The target was S-adenosylmethionine decarboxylase proenzyme from Bacillales, the precursor of an enzyme of polyamine synthesis.

Target sequence: MDTMGRHVISELWGCDFDKLNDMEFIEKTFVDAALKSGAEIREVAFHKFAPQGVSGVVIISESHLTIHSFPEHGYASIDVYTCGHLDPTIAADYIAEALGAQTRETIELPRGMGPIEIKQAKAL

The binder was a nanobody (VHH) of 116 residues, with this starting sequence: QLQLVESGGGLVQAGGSLRLSCTASGSARRQGWFRQGPGKEREFVAYIFVSDGTIYYADSVKGRFTISRDNAKNTLYLQMNSLKSEDTAVYYCAADSLDASGTNVWGKGTRVTVSS

Folding the sequences together gives this model.
Amino acid sequence: MDTMGRHVISELWGCDFDKLNDMEFIEKTFVDAALKSGAEIREVAFHKFAPQGVSGVVIISESHLTIHSFPEHGYASIDVYTCGHLDPTIAADYIAEALGAQTRETIELPRGMGPIEIKQAKAL
Amino acid sequence: QLQLVESGGGLVQAGGSLRLSCTASGSARRQGWFRQGPGKEREFVAYIFVSDGTIYYADSVKGRFTISRDNAKNTLYLQMNSLKSEDTAVYYCAADSLDASGTNVWGKGTRVTVSS
């Protein structure tokens, strides 16, 4: 793929409430996902909201991984943006399985290709 | 506010060892080490999670570096063995607080120079 970046955006549904509300578990999951995909971690920042929910980012040499969770809905928004020859689906799939997603909808956007067109990348 | 103080940096021959320490003034959920080599951006070295001792390493240091904690002293260690010239860097201790902010706190760093 000859793009400047591959940007995977996933809607994760039916996730476990306790996992989506556990900042430490989510952070570990994202660190592990980044390392499994061969990324080099630069920064990690995660924030727990009251009364529930987690937002966070792992900055890698080749862009980032992010999440915002809504435990009360069993839902998480994630994105994995990688550059070079890294495969963002490795991390995205790992995160979806670790969070217990029952279903997911995933779009991949090739970045740096001119006008952006939204196309269905894959679905669960 | 959580404060982190690193120590143990210095000059060492390639193949040698050093042990870095980081003493924290308060509680942290996750602690770790990052490093910044000459002309490079700061990069991850290792994390340890206080709750269950889960550890992660960067691939470049696996098998050579060991992260550990002394919970009673609230002190984080990095044992660096089989040092290489590319390990030359300022090593930063990093931690997060136990509050909901999730904000990283950084030490001032300790310099490690590996000579050939």

The site on the target comprised a helical face (Met23, Glu24, Glu27, Lys28, Val31 and Leu35), a loop (Glu40 and Ile41) and a strand running from Arg42 to Phe46. Numbering is sequential along each chain and follows no antibody scheme. Binding was never measured; all structures and outcomes here were computed. Each candidate made one replacement in the baseline, the best design up to that point, and was compared with it.

## Candidate 1: Phe49→Gln

Phe49, in the binder's second recognition loop (CDR2), lay against Glu24, Glu27 and Lys28 of the target helix. With Phe49→Gln, predicted binding went down sharply, and the starting design remained the baseline.

The candidate could not be placed reliably on the target, so its contacts were unknown. Glutamate and lysine have hydrocarbon stems beneath their charged tips, and a flat ring probably covered these better than a flexible amide could.

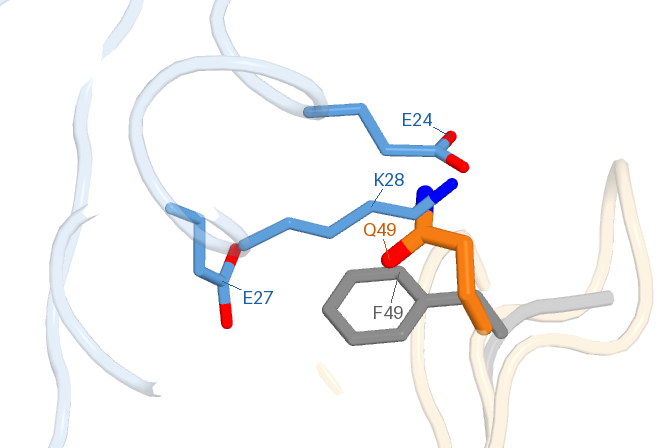
Phe49→Gln laid onto the baseline pose, with the old side chain in gray, the new one in orange, and target Glu24, Glu27 and Lys28 in blue. Only one of the repeated predictions is pictured each time, with dashes for its possible hydrogen bonds; the description keeps to bonds found in a majority of the models.

## Candidate 2: Tyr56→Met

Binder Tyr56, just after CDR2, touched target Lys28, Val31, Asp32 and Leu35. Taken on its own, Tyr56→Met appeared to favor binding in the prediction, and it joined the baseline.

Met56 kept only the contacts with Lys28 and Val31, while binder Thr54 began to rest against target Lys28 and hydrogen-bond to it. The slimmer, flexible methionine may have let the neighboring loop settle against the helix.

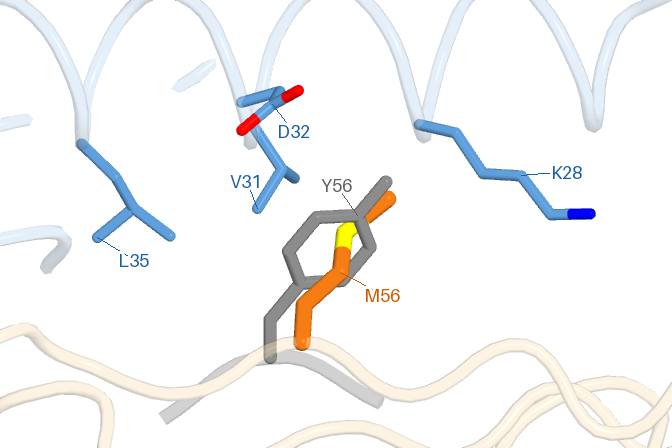
Tyr56→Met with target Lys28, Val31, Asp32 and Leu35.

## Candidate 3: Phe49→Gln alongside Met56

In the new baseline, binder Phe49 still covered target Glu24, Glu27 and Lys28. On this prediction, Phe49→Gln would make binding much weaker, so it was not kept.

Again no dependable binding geometry emerged. Methionine at position 56 apparently could not make up for the missing ring.

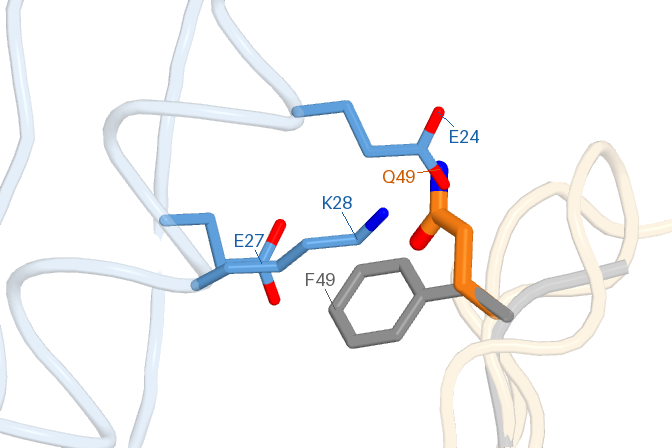
Phe49→Gln overlaid on the baseline pose, with target Glu24, Glu27 and Lys28.

## Candidate 4: Phe49→Arg

Phe49→Arg put a long, positive side chain where the binder's ring had met target Glu24, Glu27 and Lys28. Modelled binding fell steeply, and the baseline stood.

The model found no convincing complex. Arginine could in principle pair with either glutamate, but it would also approach the positive Lys28. As with glutamine, lost nonpolar packing was the likeliest cause.

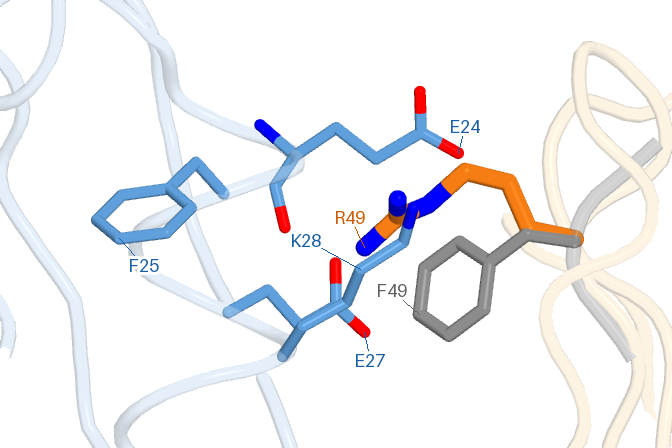
Phe49→Arg overlaid on the baseline pose, with target Glu24, Phe25, Glu27 and Lys28.

## Candidate 5: Arg29→Gly

Arg29, in the binder's first recognition loop (CDR1), leaned on target Met23 and formed a salt bridge, a pairing of opposite charges, with Glu27. By itself, Arg29→Gly appeared to disfavor computed binding strongly, and arginine was retained.

The binder's placement became uncertain. Glycine has no side chain to supply packing or charge, and it also loosens the backbone; any of these effects could have contributed.

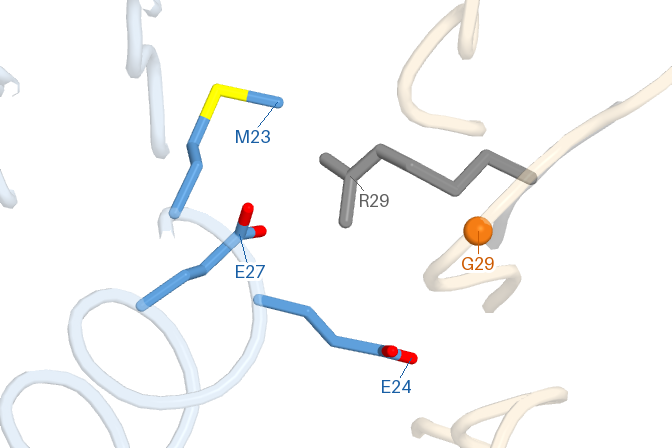
Arg29→Gly with target Met23, Glu24 and Glu27.

## Candidate 6: Tyr47→Glu

Binder Tyr47, at the start of CDR2, touched Val31 on the target helix and Val44 on the strand. According to the model, Tyr47→Glu would make binding far weaker, and the baseline was unchanged.

No trustworthy contacts could be read. Valines offer a carboxylate nothing in exchange for the water it must shed, so a charge probably suited this nonpolar patch much less than a ring did.

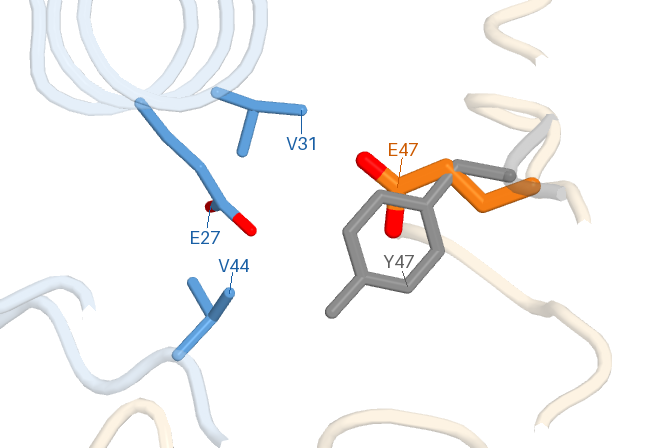
Tyr47→Glu overlaid on the baseline pose, with target Glu27, Val31 and Val44.

## Candidate 7: Asp99→Asn

Asp99, in the binder's third recognition loop (CDR3), had no persistent contact with the target. With Asp99→Asn, predicted binding went up, and the baseline now carried Met56 and Asn99.

Asn99 made no lasting contact either, but binder Gly102 gained a hydrogen bond from its backbone to that of target Phe46. Removing the charge may have helped the loop approach an acidic target or altered its shape, although the residue's own contacts gave no explanation.

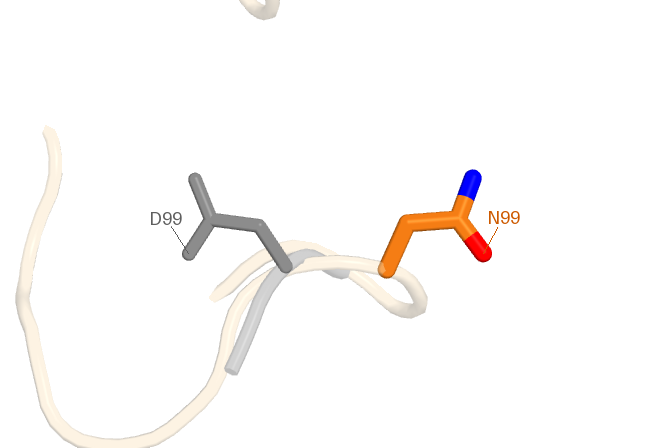
Asp99→Asn, with no target residue near enough to be drawn.

## Candidate 8: Arg29→Asn

Binder Arg29 still reached target Met23 and paired with Glu27. Considered alone, Arg29→Asn appeared to carry a heavy cost in predicted binding, and it was set aside.

Asn29 only grazed target Met23 and Glu24. Elsewhere, binder Glu41 gained a salt bridge to target Arg42, and binder Asp52 came near the similarly charged target Glu24. Together with the glycine result, this suggested that position 29 needed arginine's reach, its charge or both.

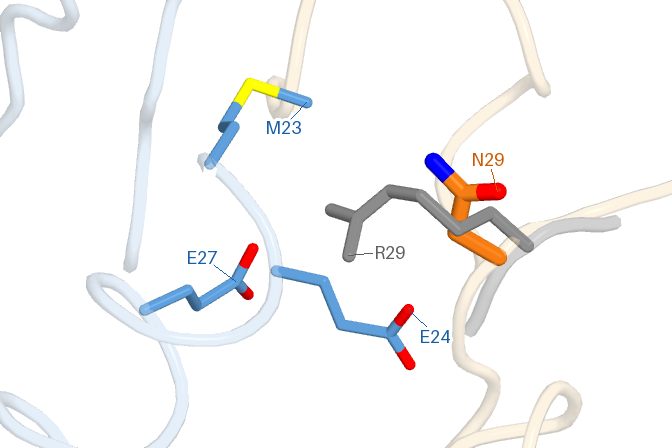
Arg29→Asn with target Met23, Glu24 and Glu27.

## Candidate 9: Arg30→Gln

The binder's next CDR1 residue, Arg30, also formed a salt bridge with target Glu27. On this prediction, Arg30→Gln would weaken binding greatly, so the baseline kept arginine.

The candidate had no well-defined position on the target. Glutamine can donate hydrogen bonds but is neutral, which pointed to the lost charge pairing as the likely cause.

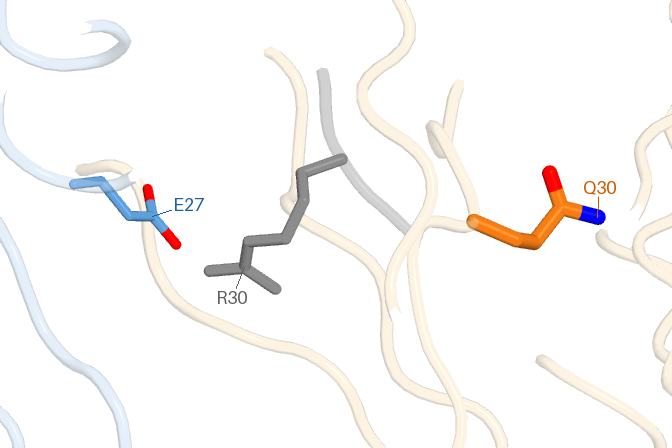
Arg30→Gln overlaid on the baseline pose, with target Glu27.

## Candidate 10: Arg30→Glu

Arg30→Glu reversed the charge of the binder residue paired with target Glu27. Computed binding dropped a long way, and the replacement was discarded.

The complex was too uncertain to interpret. A glutamate here would presumably both remove the attraction to Glu27 and add repulsion from the acidic part of the helix.

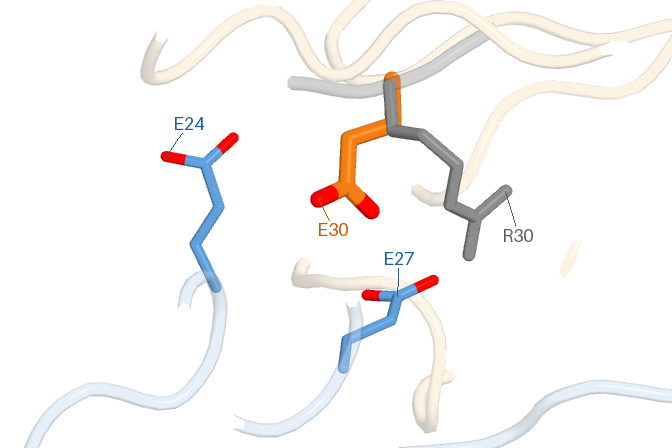
Arg30→Glu overlaid on the baseline pose, with target Glu24 and Glu27.

## Candidate 11: Phe49→Arg alongside Asn99

With Asn99 present, binder Phe49 continued to lie across target Glu24, Glu27 and Lys28. As a single change, Phe49→Arg appeared highly unfavorable to modelled binding, and phenylalanine stayed.

Once more the binder could not be positioned with confidence. The change in CDR3 seemed to leave the need for the ring intact.

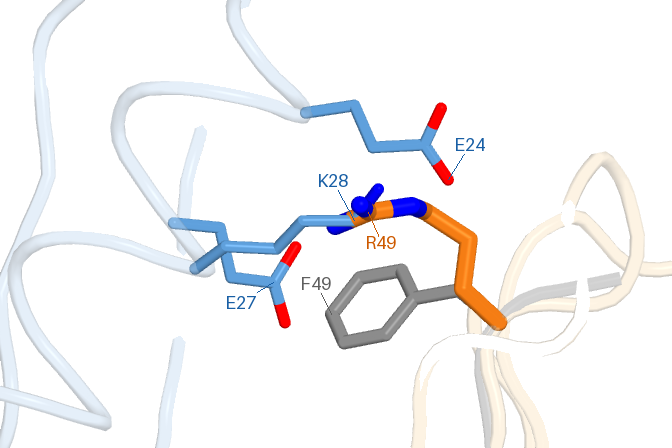
Phe49→Arg overlaid on the baseline pose, with target Glu24, Glu27 and Lys28.

## Candidate 12: Arg30→Leu

Arg30→Leu exchanged a binder side chain that paired with target Glu27 for a nonpolar one. The prediction was that binding would be weaker, and the baseline held.

Leu30 found no stable partner, and binder Arg29 also lost its hold on target Met23 and Glu27. Binder Gln31 and Tyr47 now hydrogen-bonded to Glu27, binder Phe44 touched target Val31, and binder Glu43 no longer sat near target Glu40. This rearrangement may explain why leucine cost less than glutamine or glutamate, though it apparently could not replace the salt bridges.

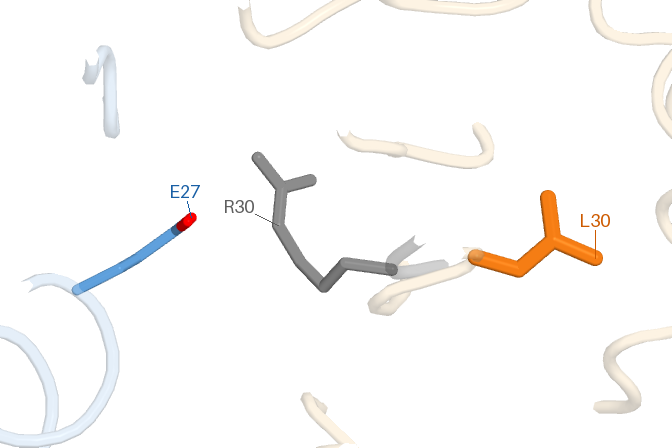
Arg30→Leu with target Glu27.

## Candidate 13: Asp52→Lys

Binder Asp52, in CDR2, formed a salt bridge with target Lys28. With Asp52→Lys, expected binding went down sharply, and aspartate was kept.

No reliable arrangement was found. Although the helix carried several acidic residues, the partner of this position was a lysine, so the replacement probably turned a local attraction into repulsion.

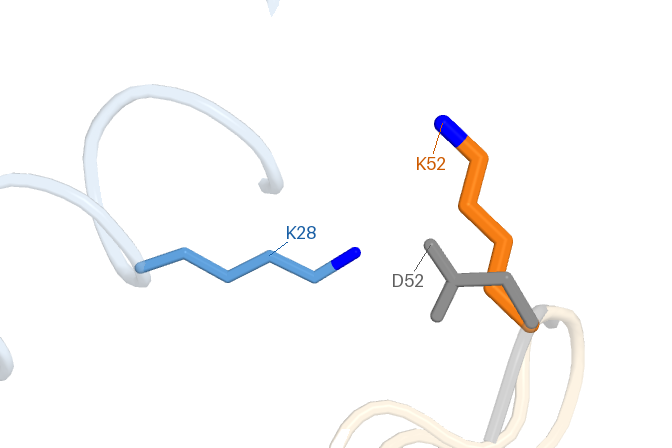
Asp52→Lys overlaid on the baseline pose, with target Lys28.

## Candidate 14: Ser101→Pro

Binder Ser101, in CDR3, hydrogen-bonded to target His47. Taken on its own, Ser101→Pro appeared to favor predicted binding strongly, and it joined Met56 and Asn99 in the baseline.

Pro101 gave up that hydrogen bond and nestled against target Met23. Binder Glu41 gained a salt bridge with target Arg42, while binder Asp52 drew near the like charge of target Glu24. Both shifts had also accompanied Arg29→Asn, so the likelier source of the gain was proline's nonpolar contact, perhaps with a stiffer loop.

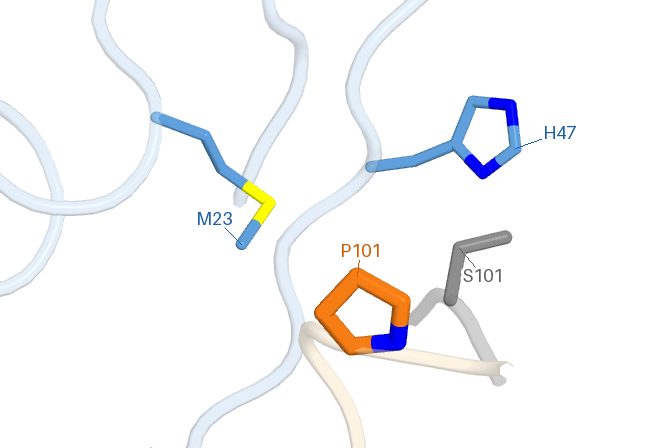
Ser101→Pro with target Met23 and His47.

## Candidate 15: Phe49→Ser

Phe49→Ser put a small polar group in place of the binder ring that spanned target Glu24, Glu27 and Lys28. On this prediction, binding would be far weaker, and the baseline did not change.

The model gave no credible placement. Serine was probably too short to cover the helix, consistent with the packing role inferred from glutamine and arginine.

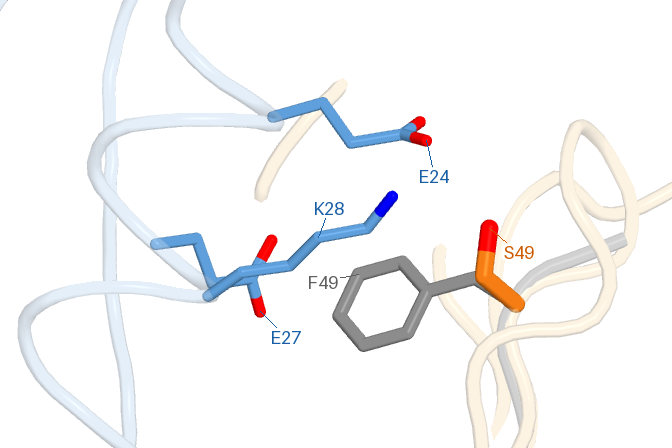
Phe49→Ser overlaid on the baseline pose, with target Glu24, Glu27 and Lys28.

## Candidate 16: Asn104→Asp

Binder Asn104, late in CDR3, lightly brushed target Glu43 and Val44. With Asn104→Asp, computed binding went down, and asparagine remained.

Asp104 kept only a faint contact with Val44. Binder Tyr47 gained packing against that valine, but binder Gly102 lost its backbone bond to target Phe46, and binder Thr103 and Arg30 no longer packed against target Ala45 and Glu27, respectively. A negative charge near target Glu43 may have pushed CDR3 away from the strand.

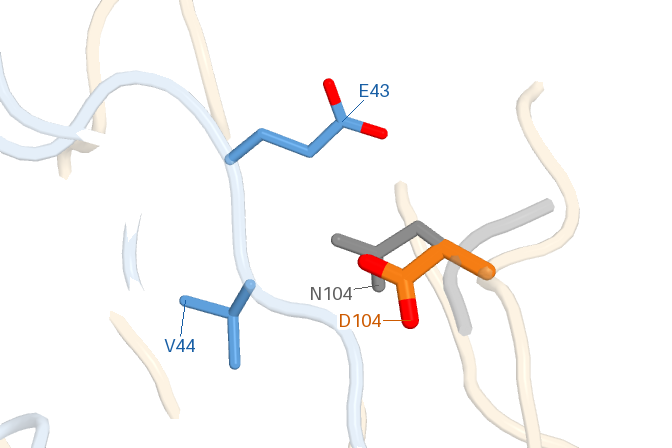
Asn104→Asp with target Glu43 and Val44.

## What the target wanted from a binder

The best design was candidate 14, which combined Tyr56→Met, Asp99→Asn and Ser101→Pro and was predicted to bind far better than the start.

Final sequence: QLQLVESGGGLVQAGGSLRLSCTASGSARRQGWFRQGPGKEREFVAYIFVSDGTIMYADSVKGRFTISRDNAKNTLYLQMNSLKSEDTAVYYCAADSLNAPGTNVWGKGTRVTVSS

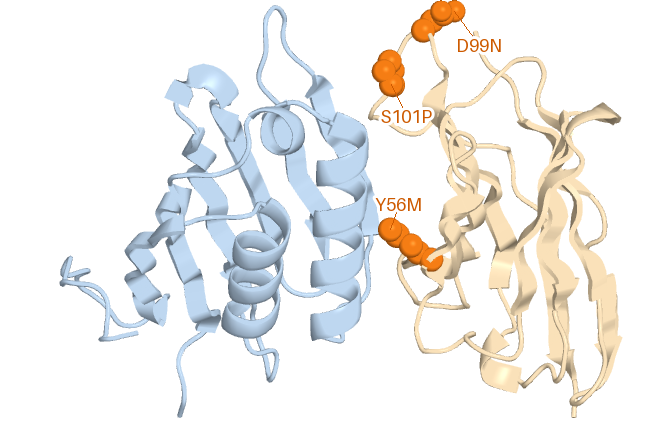
The whole final complex, with the target in pale blue, the binder in pale orange and the side chains that differ from the start as orange spheres.

Along the target helix, the predictions favored a ring flanked by matched charges. Binder Phe49 lay over target Glu24, Glu27 and Lys28. In the final, confidently modelled interface, binder Arg29 paired with Glu24 and Glu27, binder Arg30 with Glu27, and binder Asp52 with Lys28. Nonpolar contacts were favored on either side, with binder Met56 against target Lys28 and Val31, and binder Pro101 against target Met23. Tyrosine was much preferred to glutamate at binder position 47, although it was not a steady contact in the final complex.

Near the target strand, the predictions favored neutral asparagine over aspartate at binder positions 99 and 104, in both cases along with the backbone bond from binder Gly102 to target Phe46. Binder Phe44 on target Leu35 and Ile41, and binder Glu41 on target Arg42, extended the interface but were never varied.

The changes to avoid, on these predictions, were polar or charged replacements for the binder's Phe49, loss of either CDR1 arginine, a positive charge facing target Lys28, and acidic side chains at binder positions 47, 99 and 104.